# Side-chain changes in a nanobody directed at a HEAT repeat protein

The target is a HEAT repeat domain-containing protein from Cyanophyceae.

Target sequence: MTETKYYQQDTDLWHQLIDREKAYLEIRQNFLNSCQSKVELIRKALQNPTERGAALQILNYLTLEERQSLFDELIKLASVGHSDIELVHSAILSFDKIWLLDNIENHAESLLKKGTDEEYRRLLELYIQIDDGLTQRLVMKALQQKDPEIQEAGEDFENYLKTKRENLM

Starting nanobody sequence: QGQLVESGGGLVQPGGSLRLSCADAGDTFSSYTYAWYRQAPGKERELVARISIDGSTDYADFVKGRFTISRDNAKSTLYLQMNSLKPEDTAMYYCARIYGRFVERVYWGQGTRVTVSA

A model of the two together, with the target as the first chain:
């Protein structure tokens, strides 16, 4: 029967998917348990656009200390546009908020010093998801720059923060 | 950041068709949302059509069924197919590259003129 034929093909596709997922999970666990250089391999993978997505997903299974050691790579990726930027922001937001508030500005300093309005805007997008006070400090820094495009980023996000407060009231 | 270059505008009779193109000289075309906007003399710039990174589209109410936005990521080119053109479609048409999550940043092209007249 035509309906029975398609059902079997669809079921076979589903079983293939499940088998590959089981194989992946086995290999992932072996990597996490047995690979002695996993942090260094993941650091390099974050720098490679073709491996970056996989590296970002495997971060969820690292220890807190291992993730913290990769933070410089994460904040660098958070400061420019690319296809994985939302995954990078999510990875950073999974960190403890107090740790972020204590550390993120120091890690971002060199990126902002060398950066354009893009680095300011992308980091403002990240900061606004963490804390309004943190964001306001970066807004003020942007407003003090000589570059008009960076000043505009500061003005835009200052207006966004005002609107956000009004909507929450 | 790349430069947006529109082409394909011109003079056309009512009921006619035009295809607008926008080439983005940047190297990350597939990473952005793109849109066509238009501005008639004495009016505000208004959205015509938008196409997201995943290819999903959104159209202004006045354009549904007549215009089609599309993108060719391999050629880094945005298109607007305009059919059944009316005199009220006369405007400067702008390509826009859009990014940003909470505060959108819009980069504008120079525009291409479309005139619909007998």
């Amino acid at each position: 029967m035509t309906e029975t034929k398609y059902y079997q093909q669809d079921t076979d596709l589903w079983h293939q998917l499940i088998d590959r997922e089981k194989a992946y999970l086995e290999i992932r666990q072996n990597f996490l348990n047995s690979c002695q250089s996993k942090v260094e391999l993941i650091r390099k993978a974050l720098q490679n656009p073709t491996e970056r997505g996989a590296a970002l997903q495997i971060l969820n299974y690292l220890t807190l200390e291992e993730r913290q050691s990769l933070f410089d790579e994460l904040i660098k990726l958070a400061s420019v546009g690319h296809s994985d930027i939302e995954l990078v922001h999510s990875a950073i937001l999974s960190f403890d908020k107090i740790w972020l508030l204590d550390n993120i500005e120091n890690h971002a300093e060199s990126l902002l010093k060398k950066g354009t309005d893009e680095e300011y805007r992308r980091l403002l997008e990240l900061y606004i998801q963490i804390d309004d006070g943190l964001t306001q400090r970066l807004v003020m820094k942007a407003l003090q720059q000589k570059d008009p495009e960076i000043q505009e980023a500061g003005e835009d996000f200052e207006n966004y923060l005002k609107t956000k407060r009004e909507n929450l009231m | 950041q790349g430069q947006l270059v529109e082409s394909g505008g011109g003079l056309v009779q009512p009921g006619g068709s035009l295809r607008l193109s926008c080439a983005d000289a940047g190297d990350t075309f597939s990473s952005y949302t793109y849109a066509w906007y238009r501005q008639a003399p004495g009016k505000e710039r208004e959205l015509v059509a938008r196409i997201s990174i995943d290819g999903s589209t959104d159209y202004a109410d006045f354009v549904k069924g007549r215009f089609t936005i599309s993108r060719d990521n391999a050629k880094s080119t945005l298109y607007l197919q305009m059919n059944s053109l009316k005199p009220e479609d006369t405007a400067m048409y702008y390509c826009a590259r859009i990014y940003g999550r909470f505060v959108e940043r819009v980069y504008w092209g120079q525009g291409t003129r479309v005139t619909v007249s007998a």

All structures and effects on binding described here are computed, and none has been measured.

1. The predicted binding outlook for S31E is likely neutral. Position 31, counting sequentially along the chain, lies in the binder's CDR1 loop. The original serine only grazes target Ser83, and the longer, negatively charged glutamate makes similarly faint contact with target Gly81. Neither residue engages the surface much, which may be why the exchange matters so little. The starting design remains the baseline.

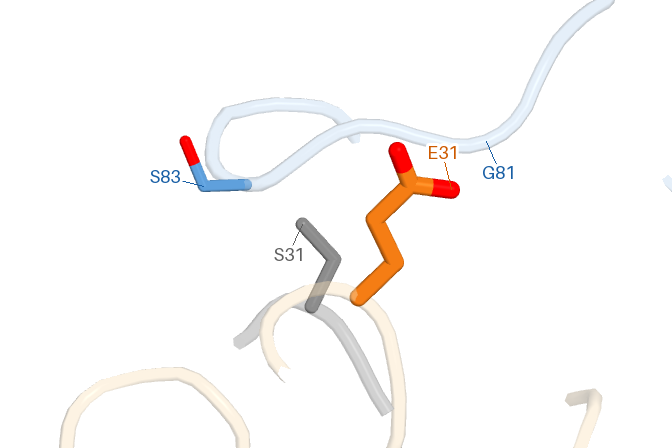
The S31E change, with the old side chain in gray, the new one in orange and target Gly81 and Ser83 in blue. In every panel, a dashed line is a polar contact in that particular model; the text goes by what most predictions agree on, which may be fewer bonds.

2. The double change R101N and R105Y seems to hurt predicted binding severely. In the baseline's CDR3, Arg101 hydrogen-bonds to target Gln129 and has a backbone hydrogen bond with Glu125, while binder Arg105 lies against target Arg121 and forms a salt bridge with Glu152. The mutant cannot be placed reliably on the target. Removing positive charges that face an acidic surface is a plausible cause, but neither change is tested alone. Both are set aside.

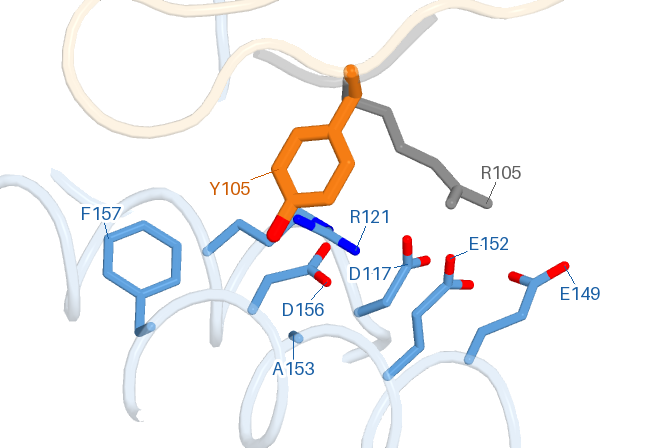
R105Y, with the mutant laid onto the earlier design's pose, near target Arg121, Glu149, Glu152 and Asp156.

3. Swapped into the baseline, Y99Q is predicted to boost binding to the target. Tyr99 in the binder's CDR3 rests against target Arg122, whereas the glutamine finds no lasting partner. The contacts therefore do not explain the gain, although the bulky, rigid ring may be an awkward fit here. This mutant becomes the baseline.

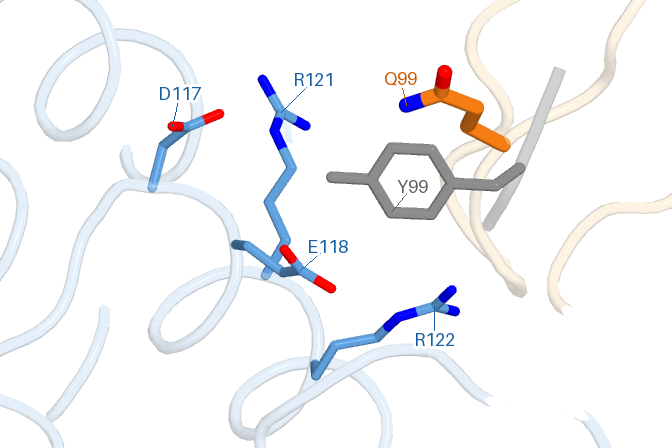
Y99Q beside target Asp117, Glu118, Arg121 and Arg122.

4. Computationally, the binder carrying S30G binds comparably to the baseline. Ser30 in CDR1 only brushes target Ser83, and glycine does the same without a side chain. The serine hydroxyl thus appears to contribute little, and the change is not kept.

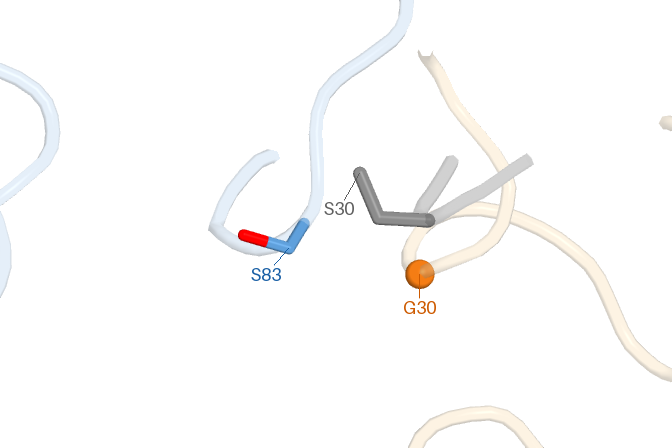
S30G beside target Ser83.

5. As far as binding the target goes, S31Y is expected to be neutral. In the current baseline, binder Ser31 sits against the target loop residues Gly81 and His82. Tyrosine meets the same residues, so its much larger ring brings no new partner. Serine stays in place.

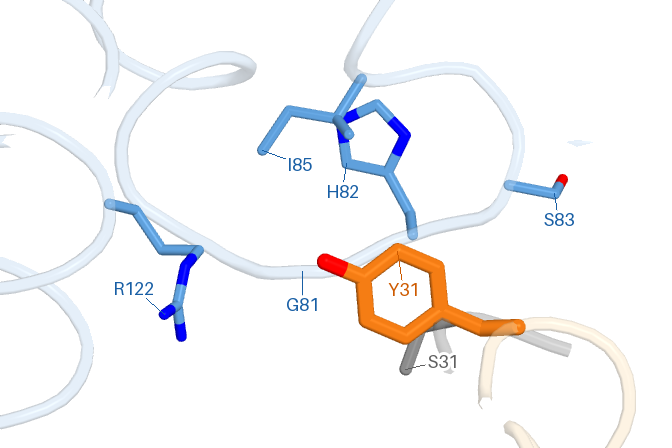
S31Y with target Gly81, His82, Ser83, Ile85 and Arg122.

6. For S30E together with R105K, the computed binding outlook is likely positive. Binder Glu30 lies against target His82 and Ser83, where serine scarcely reached Ser83. Binder Lys105 behaves much as arginine did, keeping the salt bridge with target Glu152 and staying against the like-charged Arg121. Elsewhere, binder Ser31 gains a hydrogen bond to target Arg122, and binder Gln99 now hydrogen-bonds to Glu118 and touches Arg122, although binder Arg101 loses its packing against Glu125. The fuller contact of CDR1 may contribute, but the credit cannot be assigned to either change. Both enter the baseline.

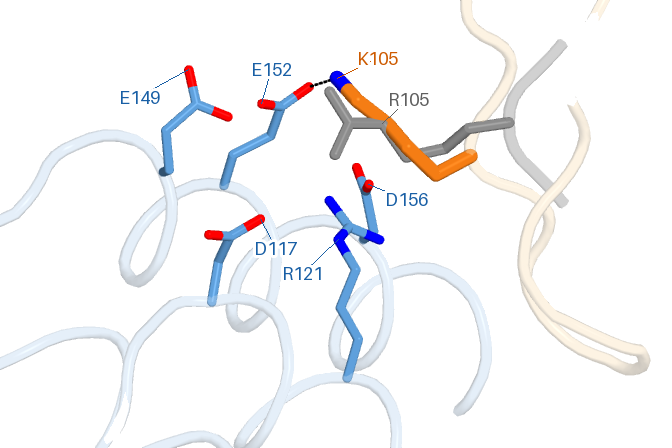
R105K among target Asp117, Arg121, Glu149, Glu152 and Asp156.

7. In the model, F102P seems to hurt binding badly. Phe102 in the binder's CDR3 nestles among the target's helical residues Glu125, Ile128, Gln129 and Tyr160, and makes a backbone hydrogen bond to Glu125. Proline, which has no amide hydrogen to donate and restricts the backbone, loses that bond and touches only Ile128 and Tyr160. The binder also shifts on the target, and its Ser31 parts from Gly81, His82 and Arg122. The baseline is unchanged.

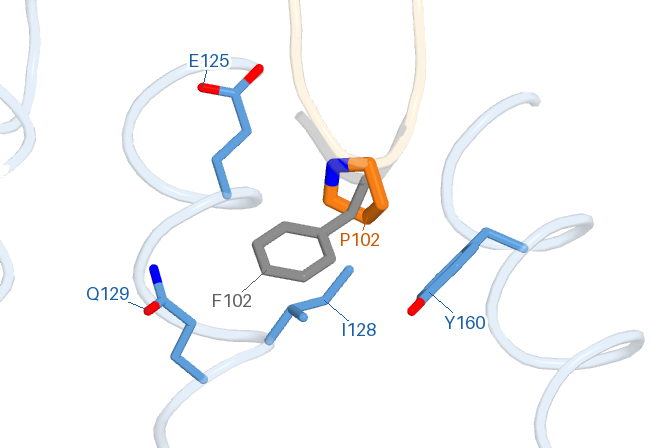
F102P with target Glu125, Ile128, Gln129 and Tyr160.

8. The binder carrying F102A is computed to bind far less favorably than the baseline. Alanine reaches only target Tyr160, and the backbone hydrogen bonds to target Glu125 disappear at both binder positions 102 and 103. Target Arg122 also loses its contacts with binder Ser31 and Gln99. New interactions, including a salt bridge from binder Lys105 to target Glu149, evidently do not compensate. Because alanine can donate a backbone hydrogen bond, the loss suggests that some side-chain bulk is needed to hold this stretch in position. Phenylalanine is retained.

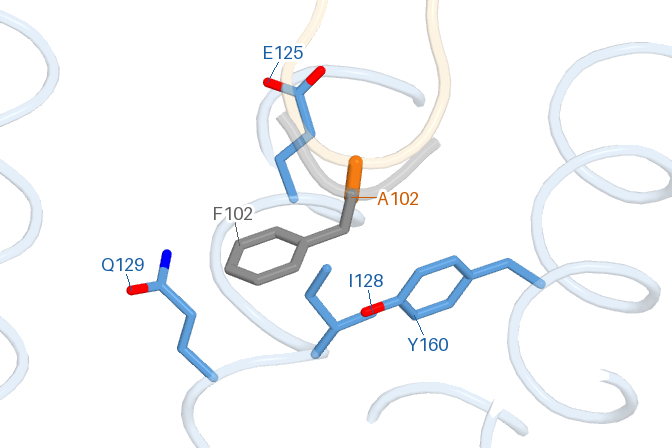
F102A with target Glu125, Ile128, Gln129 and Tyr160.

9. For predicted binding to the target, Q99L is beneficial. Binder Gln99 hydrogen-bonds to target Glu118 and lies against Arg121 and Arg122. Leucine gives up the bond but fits against all of these residues, and binder Tyr32 takes over as a hydrogen-bond partner for Glu118. Glutamate and arginine have hydrocarbon stems beneath their charged tips, and these may suit a medium-sized aliphatic residue better than either an amide or the original aromatic ring. Leu99 is carried forward.

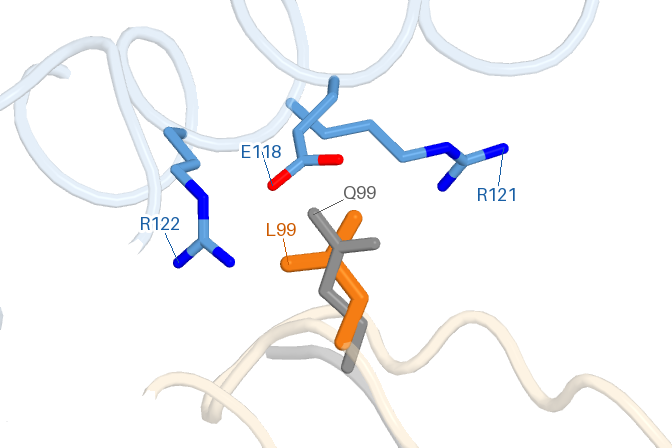
Q99L beside target Glu118, Arg121 and Arg122.

10. The modelled outlook for S31Q is likely neutral. Binder Ser31 touches target Gly81 and His82 and hydrogen-bonds to Arg122, while glutamine keeps Gly81 and holds Arg122 through a backbone hydrogen bond. Binder Tyr32 gains packing against target Glu118 as binder Glu30 loses it against Ser83. These small exchanges may offset one another, and the baseline stands.

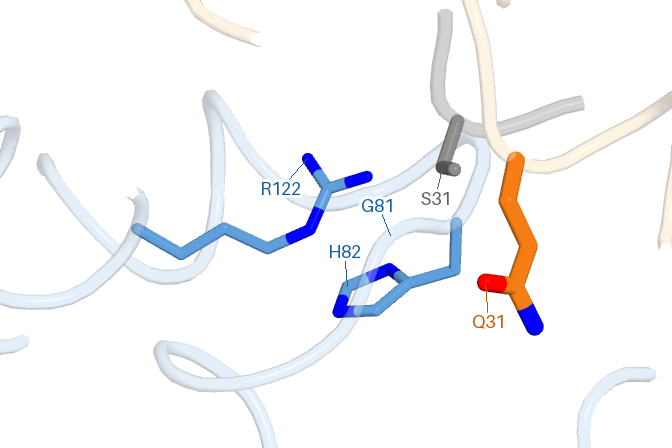
S31Q with target Gly81, His82 and Arg122.

11. Introduced into the baseline, K105W is predicted to impair binding greatly. Binder Lys105 forms a salt bridge with target Glu152 while lying against Arg121, but with tryptophan no dependable bound arrangement emerges. The large, uncharged ring cannot replace the salt bridge and may also crowd the site. This agrees with the earlier double mutant containing R105Y, and here the effect belongs to position 105 alone. Lysine stays.

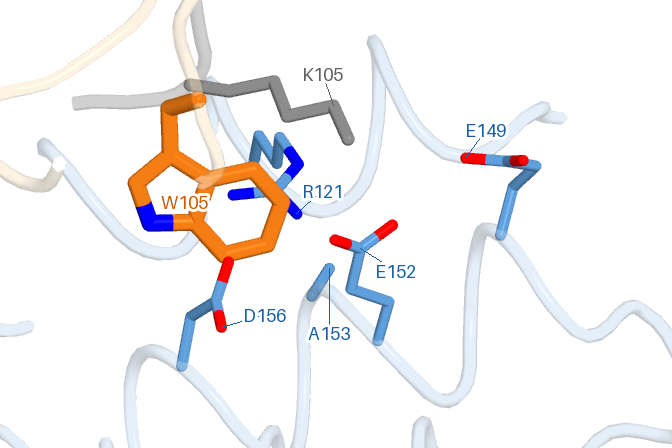
K105W, with the mutant laid onto the earlier design's pose, near target Arg121, Glu149, Glu152 and Asp156.

12. The S31G change seems to help binding, according to the prediction. Glycine gives up the serine's contact with target Gly81 and His82, yet remains linked to target Arg122 by a backbone hydrogen bond. The contacts alone do not account for the improvement. Glycine takes up little room and can adopt backbone angles that other residues disfavor, which might let CDR1 settle with less strain. This mutant is the new baseline.

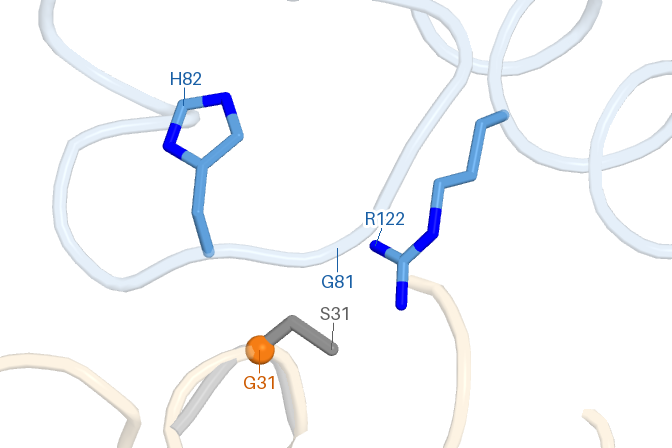
S31G with target Gly81, His82 and Arg122.

13. Computationally, the G31L mutant binds much less favorably than the baseline. Leucine makes contact with target Gly81 and His82, but the backbone hydrogen bond to Arg122 is lost, and the neighboring binder residue Glu30 comes away from target His82 and Ser83. The added side chain appears to gain its own contacts at the expense of more useful ones. Glycine is kept.

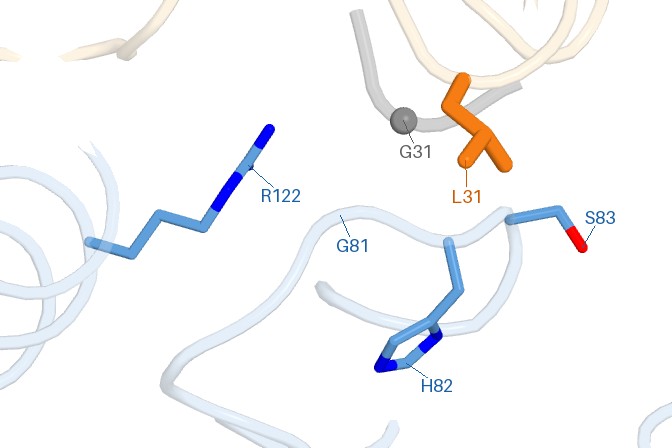
G31L with target Gly81, His82, Ser83 and Arg122.

14. As far as modelled binding goes, F102V is neutral. Valine loses the ring's packing against target Glu125 and Gln129, but it still meets Ile128 and Tyr160 and preserves the backbone hydrogen bond to Glu125. Set beside proline and alanine, this suggests that hydrophobic contact combined with an intact backbone bond is sufficient, even without an aromatic ring. Since valine offers no clear gain, Phe102 remains in the baseline.

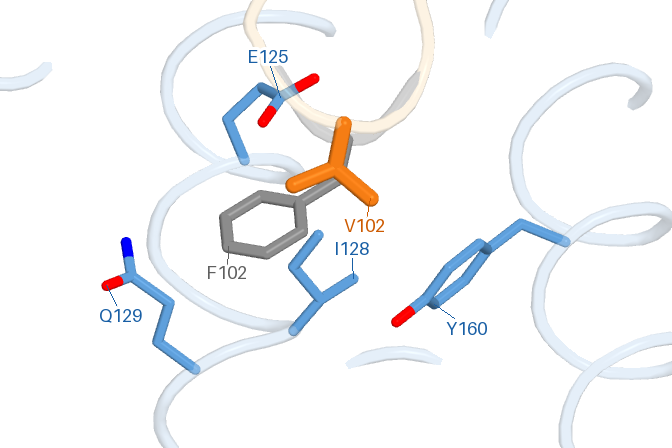
F102V with target Glu125, Ile128, Gln129 and Tyr160.

15. The predicted binding outlook for G31Y is strongly negative. Like leucine, tyrosine rests on target Gly81 and His82, forfeits the backbone bond to Arg122 and costs binder Glu30 its hold on His82 and Ser83. Tyrosine is tolerated here in mutant 5, but there it replaces serine in a binder that lacks Glu30. Bulk at position 31 probably becomes costly once there is a close CDR1 fit to disturb. The change is not adopted.

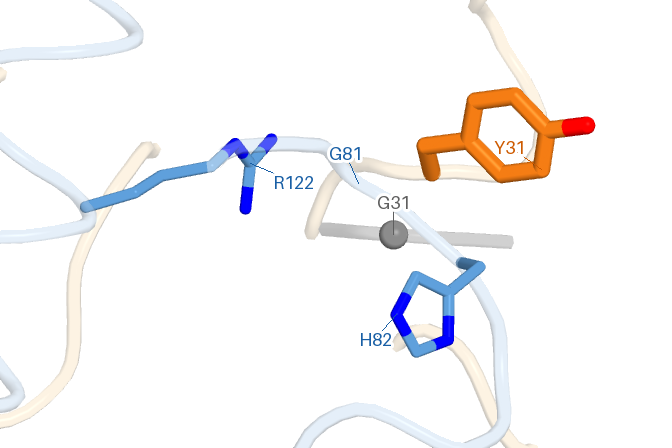
G31Y with target Gly81, His82 and Arg122.

16. Swapped into the baseline, F102Y is not expected to alter binding appreciably. Tyrosine reproduces the phenylalanine's contacts with target Glu125, Ile128, Gln129 and Tyr160, including the backbone hydrogen bond. Its hydroxyl seems to be accommodated without finding a partner of its own, and the baseline keeps phenylalanine.

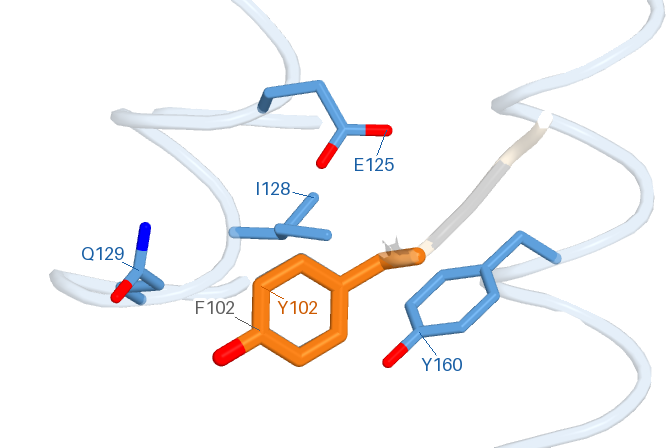
F102Y with target Glu125, Ile128, Gln129 and Tyr160.

17. The combination of E30D and G100S seems to hurt computed binding severely. In CDR1, the shorter Asp30 still meets target His82 and Ser83. In CDR3, Ser100 forms a hydrogen bond to target Glu125, which glycine only skimmed. However, binder Tyr32 loses its hydrogen bond to target Glu118, and binder Leu99 separates from Glu118 and Arg122. These indirect losses may outweigh the new bond, although either change, or both, could be responsible. Neither is carried forward.

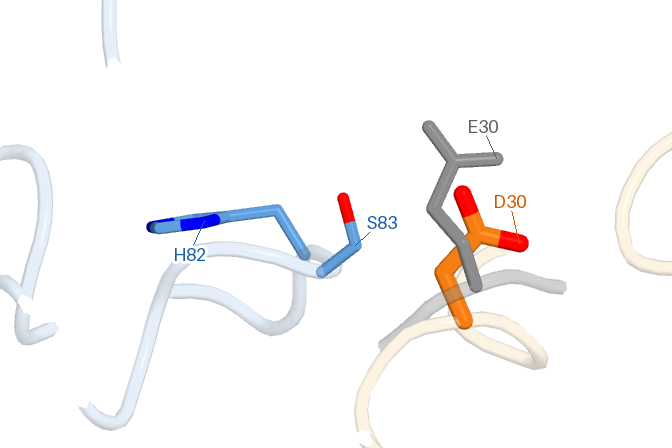
E30D beside target His82 and Ser83.

The best design overall is mutant 12, which differs from the start by S30E, S31G, Y99L and R105K. It is predicted to bind far better than the starting nanobody, and its interface is modelled with confidence.

Final sequence: QGQLVESGGGLVQPGGSLRLSCADAGDTFEGYTYAWYRQAPGKERELVARISIDGSTDYADFVKGRFTISRDNAKSTLYLQMNSLKPEDTAMYYCARILGRFVEKVYWGQGTRVTVSA

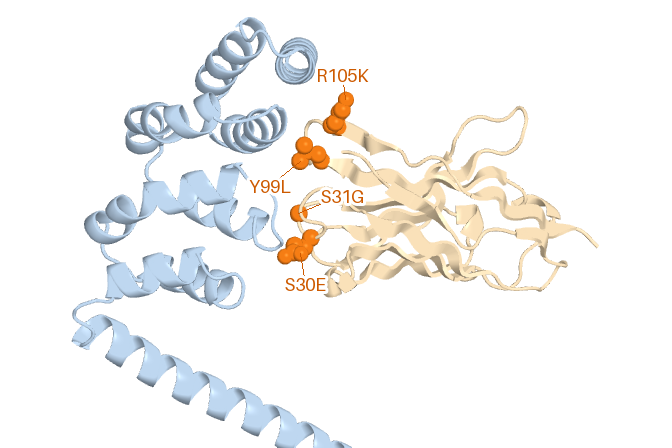
The whole final complex, with the target in pale blue, the binder in pale orange and the side chains that differ from the start as orange spheres.

The predictions favor a binder whose CDR3 lies closely along the target's helices, with backbone hydrogen bonds from positions 101 to 103 to target Glu125. Position 102 calls for a side chain that reaches target Ile128 and Tyr160 while preserving this bonding, as phenylalanine, tyrosine and valine do. Leucine is preferred to glutamine or tyrosine at position 99, against target Glu118, Arg121 and Arg122, and a positive residue is favored at 105, opposite target Glu152. In the final model, binder Val103 also lies against target Asp156, Phe157 and Tyr160, and binder Arg101 forms a salt bridge with target Glu86, though neither position is varied on its own.

In CDR1, the favored arrangement is glycine at position 31, bonded through the backbone to target Arg122. It is flanked by Glu30, which meets target His82 and Ser83 but is only tested alongside other changes, and by Tyr32, which hydrogen-bonds to target Glu118. The predictions argue against proline or alanine at 102, a large aromatic residue in place of the charge at 105, leucine or tyrosine in place of Gly31, and the pairing of Asp30 with Ser100.